# Side-chain replacements in a nanobody directed at a bacterial PIN domain nuclease

A tryptophan on one of the target's helices was the most distinctive residue of the site examined here, offering a broad aromatic surface beside the binder's CDR3 loop. The target was a bacterial PIN domain nuclease, and the binder was a nanobody (VHH) of 124 residues. All structures and binding outcomes described below were computed, and none was measured.

Target sequence: MGEVRYLLDTHTFLWWAFDSPELSKRARSLIADRGNQIFVSSASGWEICTKFRLGRLPDARLLVQDLAGWIQKAGLSELKIGLEHAQRAGLFEQPHRDPFDRMIAAQSLVEGMPVIGKDEALAAFGVRLVW

Starting binder sequence: QVQLQESGGGLVQAGGSLRLSCAASGRTFSINIMGWFRQAPGKEREFVAAVRRSDGTTYYADSVKGRFTISRDNAKNTVFLQMNSLKPEDTAVYYCAGSRLVFLPSYEELYAYWGKGTQVTVSS

A model of the two together, with the target as the first chain:
């Protein structure tokens, strides 16, 4: 049996929630497979709420009103940020400046979870991407 | 702004069939799932069926599987509910609903747009 725990990057979570054509068939299948445990980072929650507040995700109103509740109802798991994640994210030598991506990468490496996402910038941190 | 208009309700004998329609107008580009809920007198509104716009994936409540079929015409932004083998328990006001969010199709709280409803009455 292969990998059963996966971490969503923020765009993958949103594309899944909004039925975007950007979501690959493989990503859709992995998220739908009941044998997999699918995680959403607290960093993604921070990113989504920030973008909504700034007017960049106006369609996410219902989502941000109870993000934890919707994650739970969808059968997804929250991946909380711990100090080890924060240390790893802060210490990356790579010049990537997006703190949300750095945190997703750190959590992926610390927890040993592949990321479902297509952002090749995450691969530069050594993250295993599935798409 | 999106407006949803149901049609096709009425009175039918048990074992009979009805076809409901729901036409969406306005800014329909943002509706990613459409479906039907129903509310019988004295009961909570419950999910019946839904269909995703992108790939036509359908969802059904257990109580209607095998008897009801949801379909869509994306060119006309119209959703249909074919109801066969109707039972008195199917008597309700049927509401068309639409949402941008698709990930929990049976949760009425996700649906932003609602029709006024159409009465379906199944006599024994």
């Amino acid at each position: 049996m292969g990998e059963v725990r996966y971490l969503l990057d923020t765009h993958t979570f949103l594309w899944w929630a909004f039925d975007s054509p950007e979501l690959s068939k493989r990503a859709r299948s992995l998220i739908a497979d009941r044998g997999n445990q699918i995680f959403v980072s607290s960093a993604s929650g921070w990113e989504i709420c920030t973008k909504f507040r700034l007017g960049r995700l106006p369609d996410a109103r219902l989502l941000v009103q109870d993000l934890a509740g919707w994650i739970q109802k969808a059968g997804l798991s929250e991946l909380k940020i711990g100090l080890e994640h924060a240390q790893r994210a802060g210490l990356f030598e790579q010049p990537h400046r997006d703190p949300f991506d750095r945190m997703i990468a750190a959590q992926s490496l610390v927890e040993g979870m592949p990321v479902i996402g297509k952002d090749e910038a995450l691969a530069a941190f050594g993250v295993r991407l599935v798409w | 702004q999106v407006q949803l208009q149901e049609s096709g309700g009425g009175l039918v004998q048990a074992g009979g069939s009805l076809r409901l329609s729901c036409a969406a107008s306005g800014r329909t580009f943002s509706i990613n799932i459409m479906g039907w809920f129903r509310q019988a007198p004295g009961k909570e509104r419950e999910f019946v069926a839904a269909v995703r716009r992108s790939d036509g994936t359908t969802y059904y409540a257990d109580s209607v599987k095998g008897r009801f079929t949801i379909s869509r015409d994306n060119a006309k932004n119209t959703v249909f509910l074919q109801m066969n083998s109707l039972k008195p328990e199917d008597t309700a006001v049927y509401y068309c609903a639409g949402s941008r969010l698709v990930f929990l199709p049976s949760y009425e709280e996700l649906y932003a747009y609602w029709g006024k409803g159409t009465q379906v009455t199944v006599s024994s």

Residues are numbered sequentially along each chain, without an antibody numbering scheme. The tryptophan, Trp70, belonged to a largely nonpolar helical surface that included Trp16, Ala17, Phe18 and Ala74, accompanied by the charged Lys73 and two loop aspartates, Asp19 and Asp59. In the starting complex, the binder's CDR3 covered the helical surface, CDR2 met Asp19, and Asn32 of CDR1 hydrogen-bonded to the backbone of the target's Phe18. Each trial was made on, and compared with, the best design up to that point, termed the parent.

## F103V

As for F103V, in CDR3, the binder ended up with poorer predicted binding, and the replacement was discarded. The binder's Phe103 had rested against Trp16, Ala17, Trp70 and Ala74 of the target, whereas the valine variant could not be placed reliably. Valine is also hydrophobic, but it is short and branched, and it probably could not span the surface that the aromatic ring had covered.

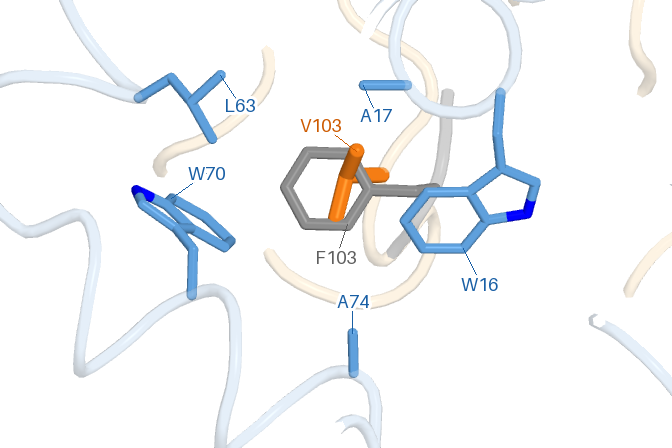
F103V beside the target's Trp16, Ala17, Leu63, Trp70 and Ala74, with the old side chain in gray, the new one in orange and target residues in blue. The close-ups each come from a single predicted structure, whose polar contacts are dashed; the discussion ignores those that don't recur across predictions.

## R52K/A112E

The next trial concerned R52K/A112E, for which predicted binding improved. In CDR2, the binder's Arg52 had formed a salt bridge with the target's Asp19 while lying near the like-charged Arg28. Lys52 kept both relationships and also settled against Asp19. In CDR3, Ala112 had made no consistent contact, whereas the longer Glu112 reached the target's Leu62, presumably through its methylene groups. Either change could have helped, and the trial did not separate them. Both were carried forward.

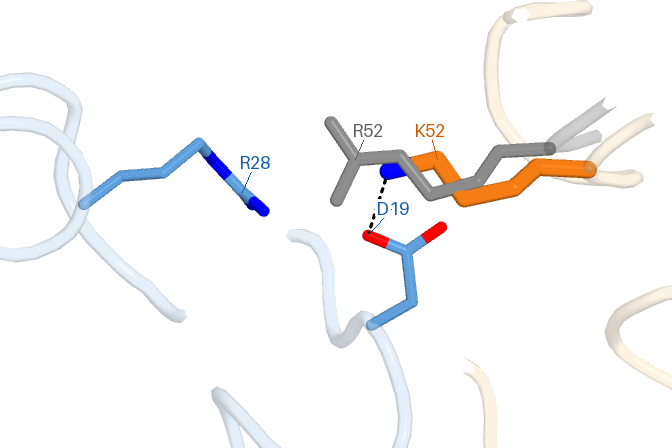
R52K with the target's Asp19 and Arg28.

## L101Q/V102T

Consider L101Q/V102T, in CDR3. Relative to the parent, computed affinity was greatly lowered, and the pair was dropped. The binder's Leu101 had lain against the target's Ala17, Phe18, Leu62 and Leu63, while Val102 touched Asp19 and formed a main-chain hydrogen bond with Ala17. The variant had no dependable modelled position. Both replacements brought polar groups to a mostly nonpolar surface, where shedding their water may have been costly, although the loss could not be assigned to either alone.

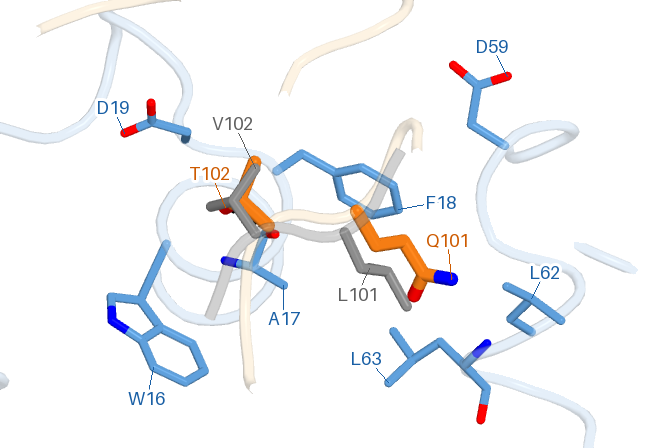
L101Q/V102T with the target's Trp16, Ala17, Phe18, Asp19, Asp59, Leu62 and Leu63.

## V102F

Evaluation of V102F suggested essentially unchanged binding, so the parent was retained. Like valine, the binder's Phe102 hydrogen-bonded to the target's Ala17 through the main chain and touched Asp19. It also leaned against Ala17, without evident benefit. A bond between two backbones requires no particular side chain, which may explain why a much larger hydrophobic residue was tolerated.

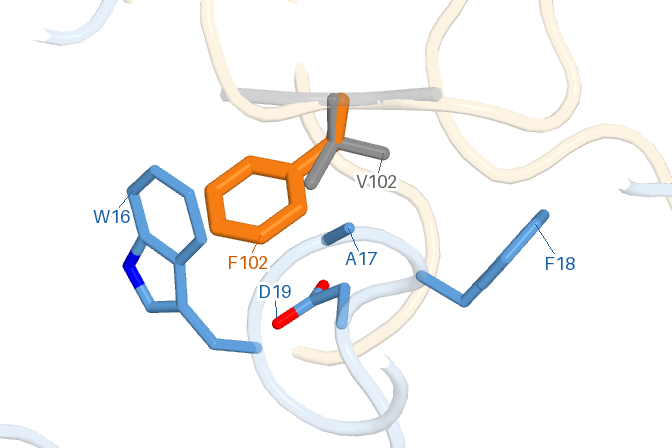
V102F with the target's Trp16, Ala17, Phe18 and Asp19.

## R100S

In the modelled complex, the R100S variant bound more favorably than the parent and took its place. The binder's Arg100, in CDR3, had contacted the target's Phe18 and Asp59 and formed a salt bridge with the latter. Ser100 still touched both residues but exchanged the salt bridge for a hydrogen bond to the Asp59 backbone. A salt bridge can contribute little once desolvation and the ordering of a long side chain are paid for, and the compact serine may have secured a polar contact more cheaply.

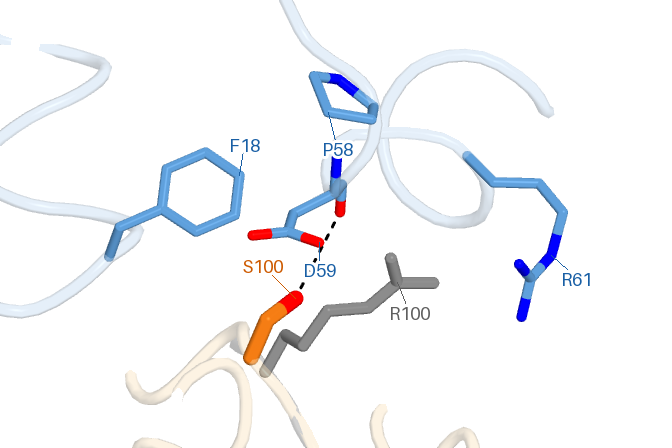
R100S with the target's Phe18, Pro58, Asp59 and Arg61.

## L101Y/F103Q

With L101Y/F103Q in place, the binder was predicted to underperform the parent by a wide margin, and neither replacement was kept. In the parent's CDR3, Leu101 had contacted the target's Ala17, Phe18 and Leu63, and Phe103 had contacted Trp16, Ala17, Leu63, Trp70 and Ala74. No trustworthy arrangement emerged for the variant. Removing the ring at 103 was a plausible cause, given the valine result, but the bulk and hydroxyl group of Tyr101 could also have interfered.

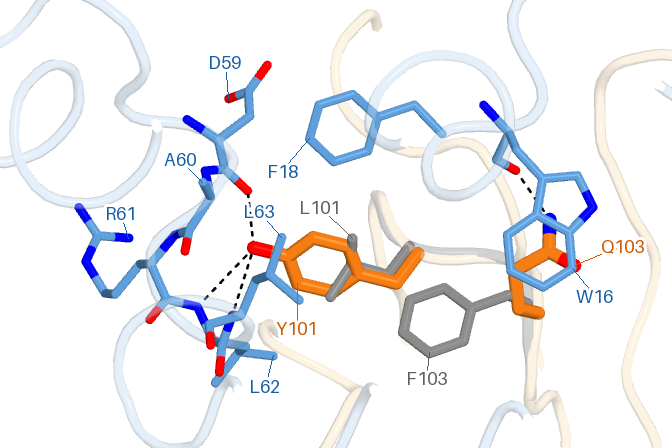
L101Y/F103Q with the target's Trp16, Phe18, Asp59, Ala60, Arg61, Leu62 and Leu63.

## L110I

As for L110I, in CDR3, the binder ended up with far weaker predicted binding, and leucine was retained. Both side chains lay against the target's Trp70, and in the variant the binder's Leu101 even gained contact with Leu62. The contacts therefore did not explain the loss. Isoleucine branches closer to the backbone than leucine and may have altered the loop's preferred shape.

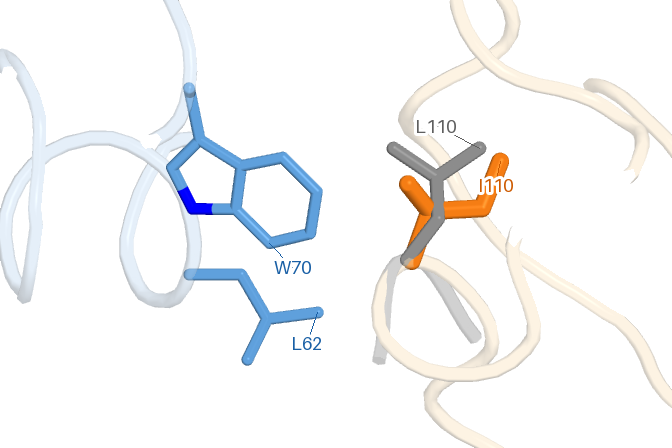
L110I with the target's Leu62 and Trp70.

## S54T/E109I

For S54T/E109I, predicted binding worsened sharply, and the parent stood. The binder's Ser54, in CDR2, had hydrogen-bonded to the target's Asp19, while Glu109, in CDR3, only grazed Leu62 and Trp70. The variant's placement was too uncertain for its contacts to be read. Threonine keeps a hydroxyl but adds a methyl group that might have hindered its approach to Asp19, and isoleucine removed a charge at the edge of the interface. Their effects could not be separated.

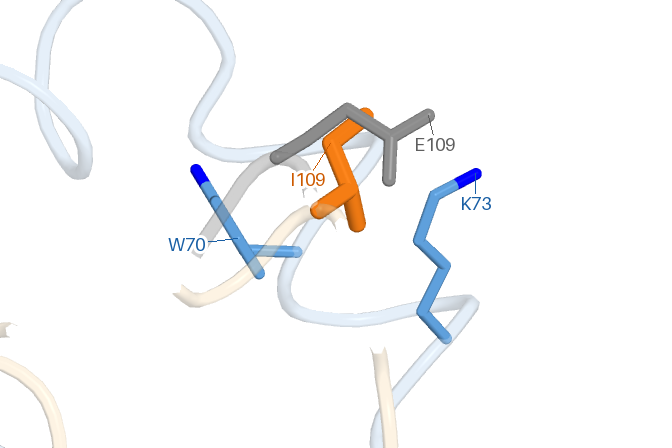
E109I with the target's Trp70 and Lys73.

## I33L

Consider I33L, in CDR1. The computed affinity was raised relative to the parent, and the replacement was carried forward. Neither isoleucine nor leucine made a lasting contact with the target, so the contacts offered no explanation. An indirect effect on the seating of the binding loops was possible but was not demonstrated.

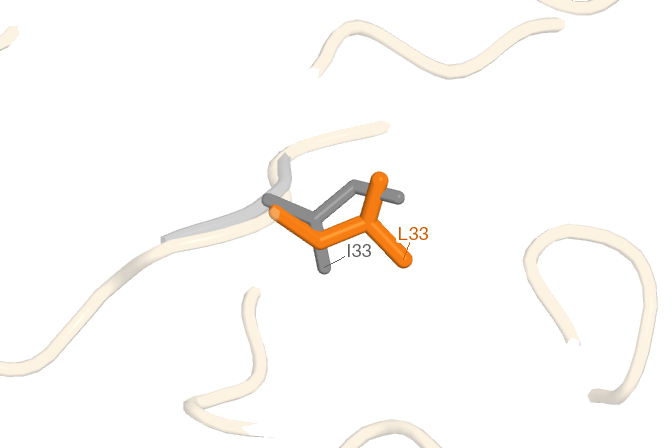
I33L, with no target residue near enough to be drawn.

## L101A/F103R

Evaluation of L101A/F103R suggested much poorer binding, and the pair was rejected. In this parent, the binder's Leu101 had met the target's Ala17 and Phe18, and Phe103 had met Trp16, Ala17, Trp70 and Ala74. The variant could not be positioned with any certainty. Alanine removed most of one hydrophobic side chain and arginine substituted a charge for the other, so together they probably dismantled the nonpolar center of the interface.

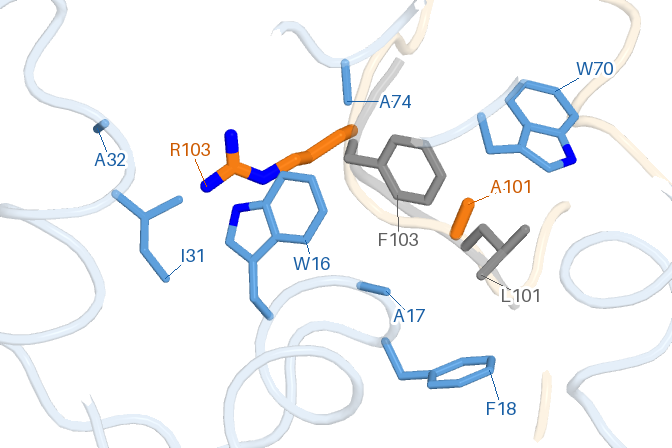
L101A/F103R, laid onto the parent's pose, with the target's Trp16, Ala17, Phe18, Ile31, Ala32, Trp70 and Ala74.

## L104I

In the modelled complex, the L104I variant bound far less favorably than the parent and was set aside. At this CDR3 position, leucine and isoleucine both lay against the target's Trp70 and Lys73, leaving the loss unexplained by the contacts. As at position 110, the result suggested that side-chain shape mattered even when size and hydrophobicity were preserved.

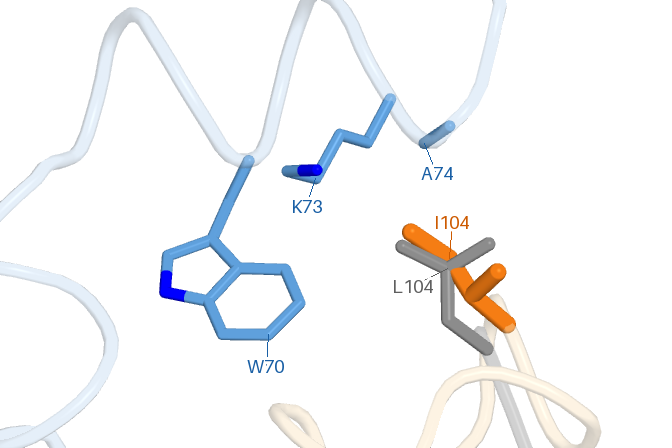
L104I with the target's Trp70, Lys73 and Ala74.

## R27L/L104M

With R27L/L104M in place, the binder was predicted to fall well short of the parent, which was kept. The binder's Arg27, in CDR1, had formed a salt bridge with the target's Asp59, whereas Leu27 made no persistent contact. Met104 still touched Lys73 but lost the contact that leucine had made with Trp70. A new salt bridge between the binder's Glu112 and the target's Arg61 evidently did not compensate. Either lost interaction, or both, could have been responsible.

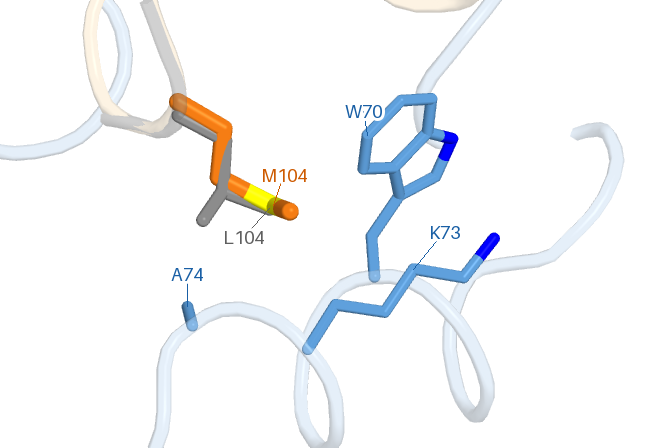
L104M with the target's Trp70, Lys73 and Ala74.

## S100P/L104E

As for S100P/L104E, both in CDR3, the binder ended up with much worse predicted binding, and the pair was not adopted. Pro100 stayed against the target's Phe18 and Asp59 but, having no hydrogen-bond donor, lost serine's bond to the Asp59 backbone. Glu104 touched Lys73 and Ala74 but gave up Trp70, and it formed no salt bridge with the lysine. Elsewhere, the binder's Leu101 gained contact with Leu63, and its Glu112 paired with Arg61. The lost hydrogen bond and aromatic contact may jointly have outweighed these additions.

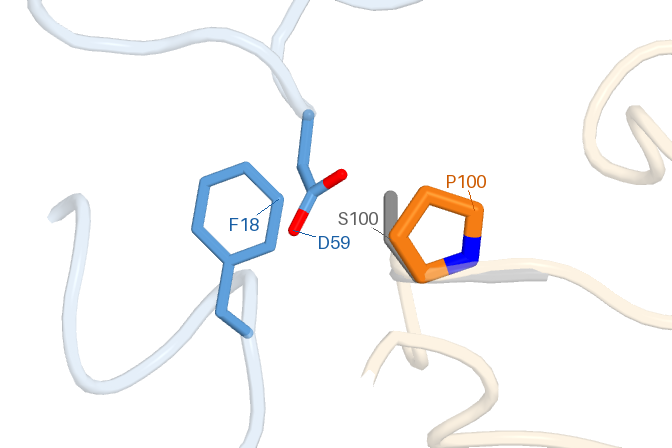
S100P with the target's Phe18 and Asp59.

## E109M

The consequence of E109M, in CDR3, was a steep decline in predicted binding, and glutamate was retained. In this parent, Glu109 had rested against the target's Trp70, whereas Met109 only brushed Trp70 and Leu62. The binder's Val102 gained contact with Phe18. Greater hydrophobicity thus brought no closer fit. Together with the earlier variant containing Ile109, this suggested that glutamate suited the position, perhaps by lying along the ring while its charged tip stayed in water.

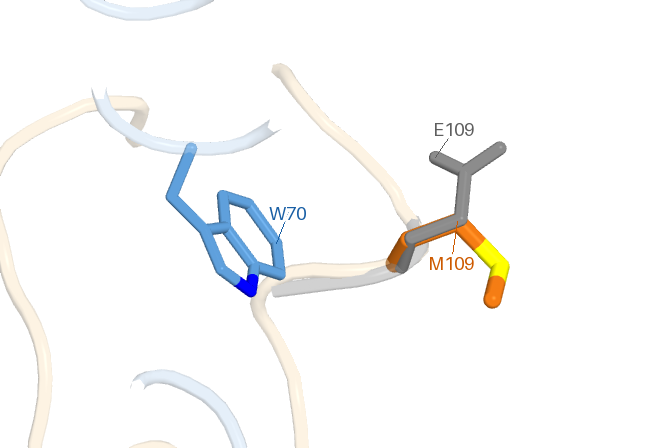
E109M with the target's Trp70.

## E112Y

Consider E112Y, also in CDR3. Computed affinity was lowered relative to the parent, and the replacement was discarded. Glu112 had contacted the target's Leu62, and Tyr112 contacted both Leu62 and Arg61, so added contact did not translate into a predicted gain. A negative charge near Arg61 may have been more useful than a ring, although the parent showed no salt bridge there.

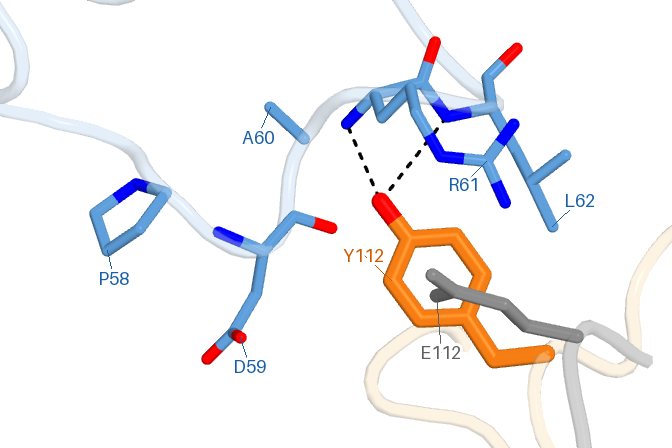
E112Y with the target's Pro58, Asp59, Ala60, Arg61 and Leu62.

## The resulting design and the preferences of the target

The best design overall carried I33L/R52K/R100S/A112E. It was predicted to bind far better than the starting nanobody, with moderate confidence in the modelled interface.

Final binder sequence: QVQLQESGGGLVQAGGSLRLSCAASGRTFSINLMGWFRQAPGKEREFVAAVKRSDGTTYYADSVKGRFTISRDNAKNTVFLQMNSLKPEDTAVYYCAGSSLVFLPSYEELYEYWGKGTQVTVSS

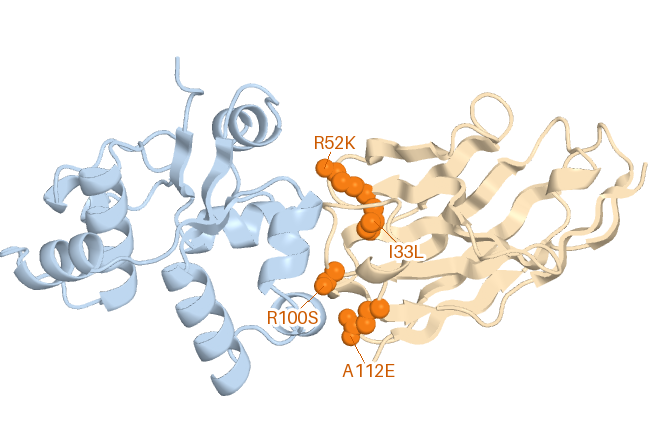
The whole final complex, with the target in pale blue, the binder in pale orange and side chains that differ from the start as orange spheres.

The predictions favored a hydrophobic CDR3 core of closely specified shape. The binder's Phe103 spanned the target's Trp16, Ala17, Trp70 and Ala74, while Leu104 and Leu110 lay against Trp70, and neither leucine tolerated isoleucine. Leu101, against Ala17 and Phe18, also appeared worth keeping, although it was only ever replaced alongside another residue. Position 102 accepted valine or phenylalanine with its main-chain bond to Ala17 intact.

Around this core, the predictions favored a small hydrogen-bonding residue at 100 for the backbone of the target's Asp59, glutamate at 109 and 112, and leucine at the noncontacting position 33. The best design also presented Lys52 and Ser54 to Asp19 and Arg27 to Asp59, though none was tested in isolation. The predictions argued against smaller, polar or charged residues in the core, and against exchanging the peripheral glutamates for hydrophobic or aromatic side chains.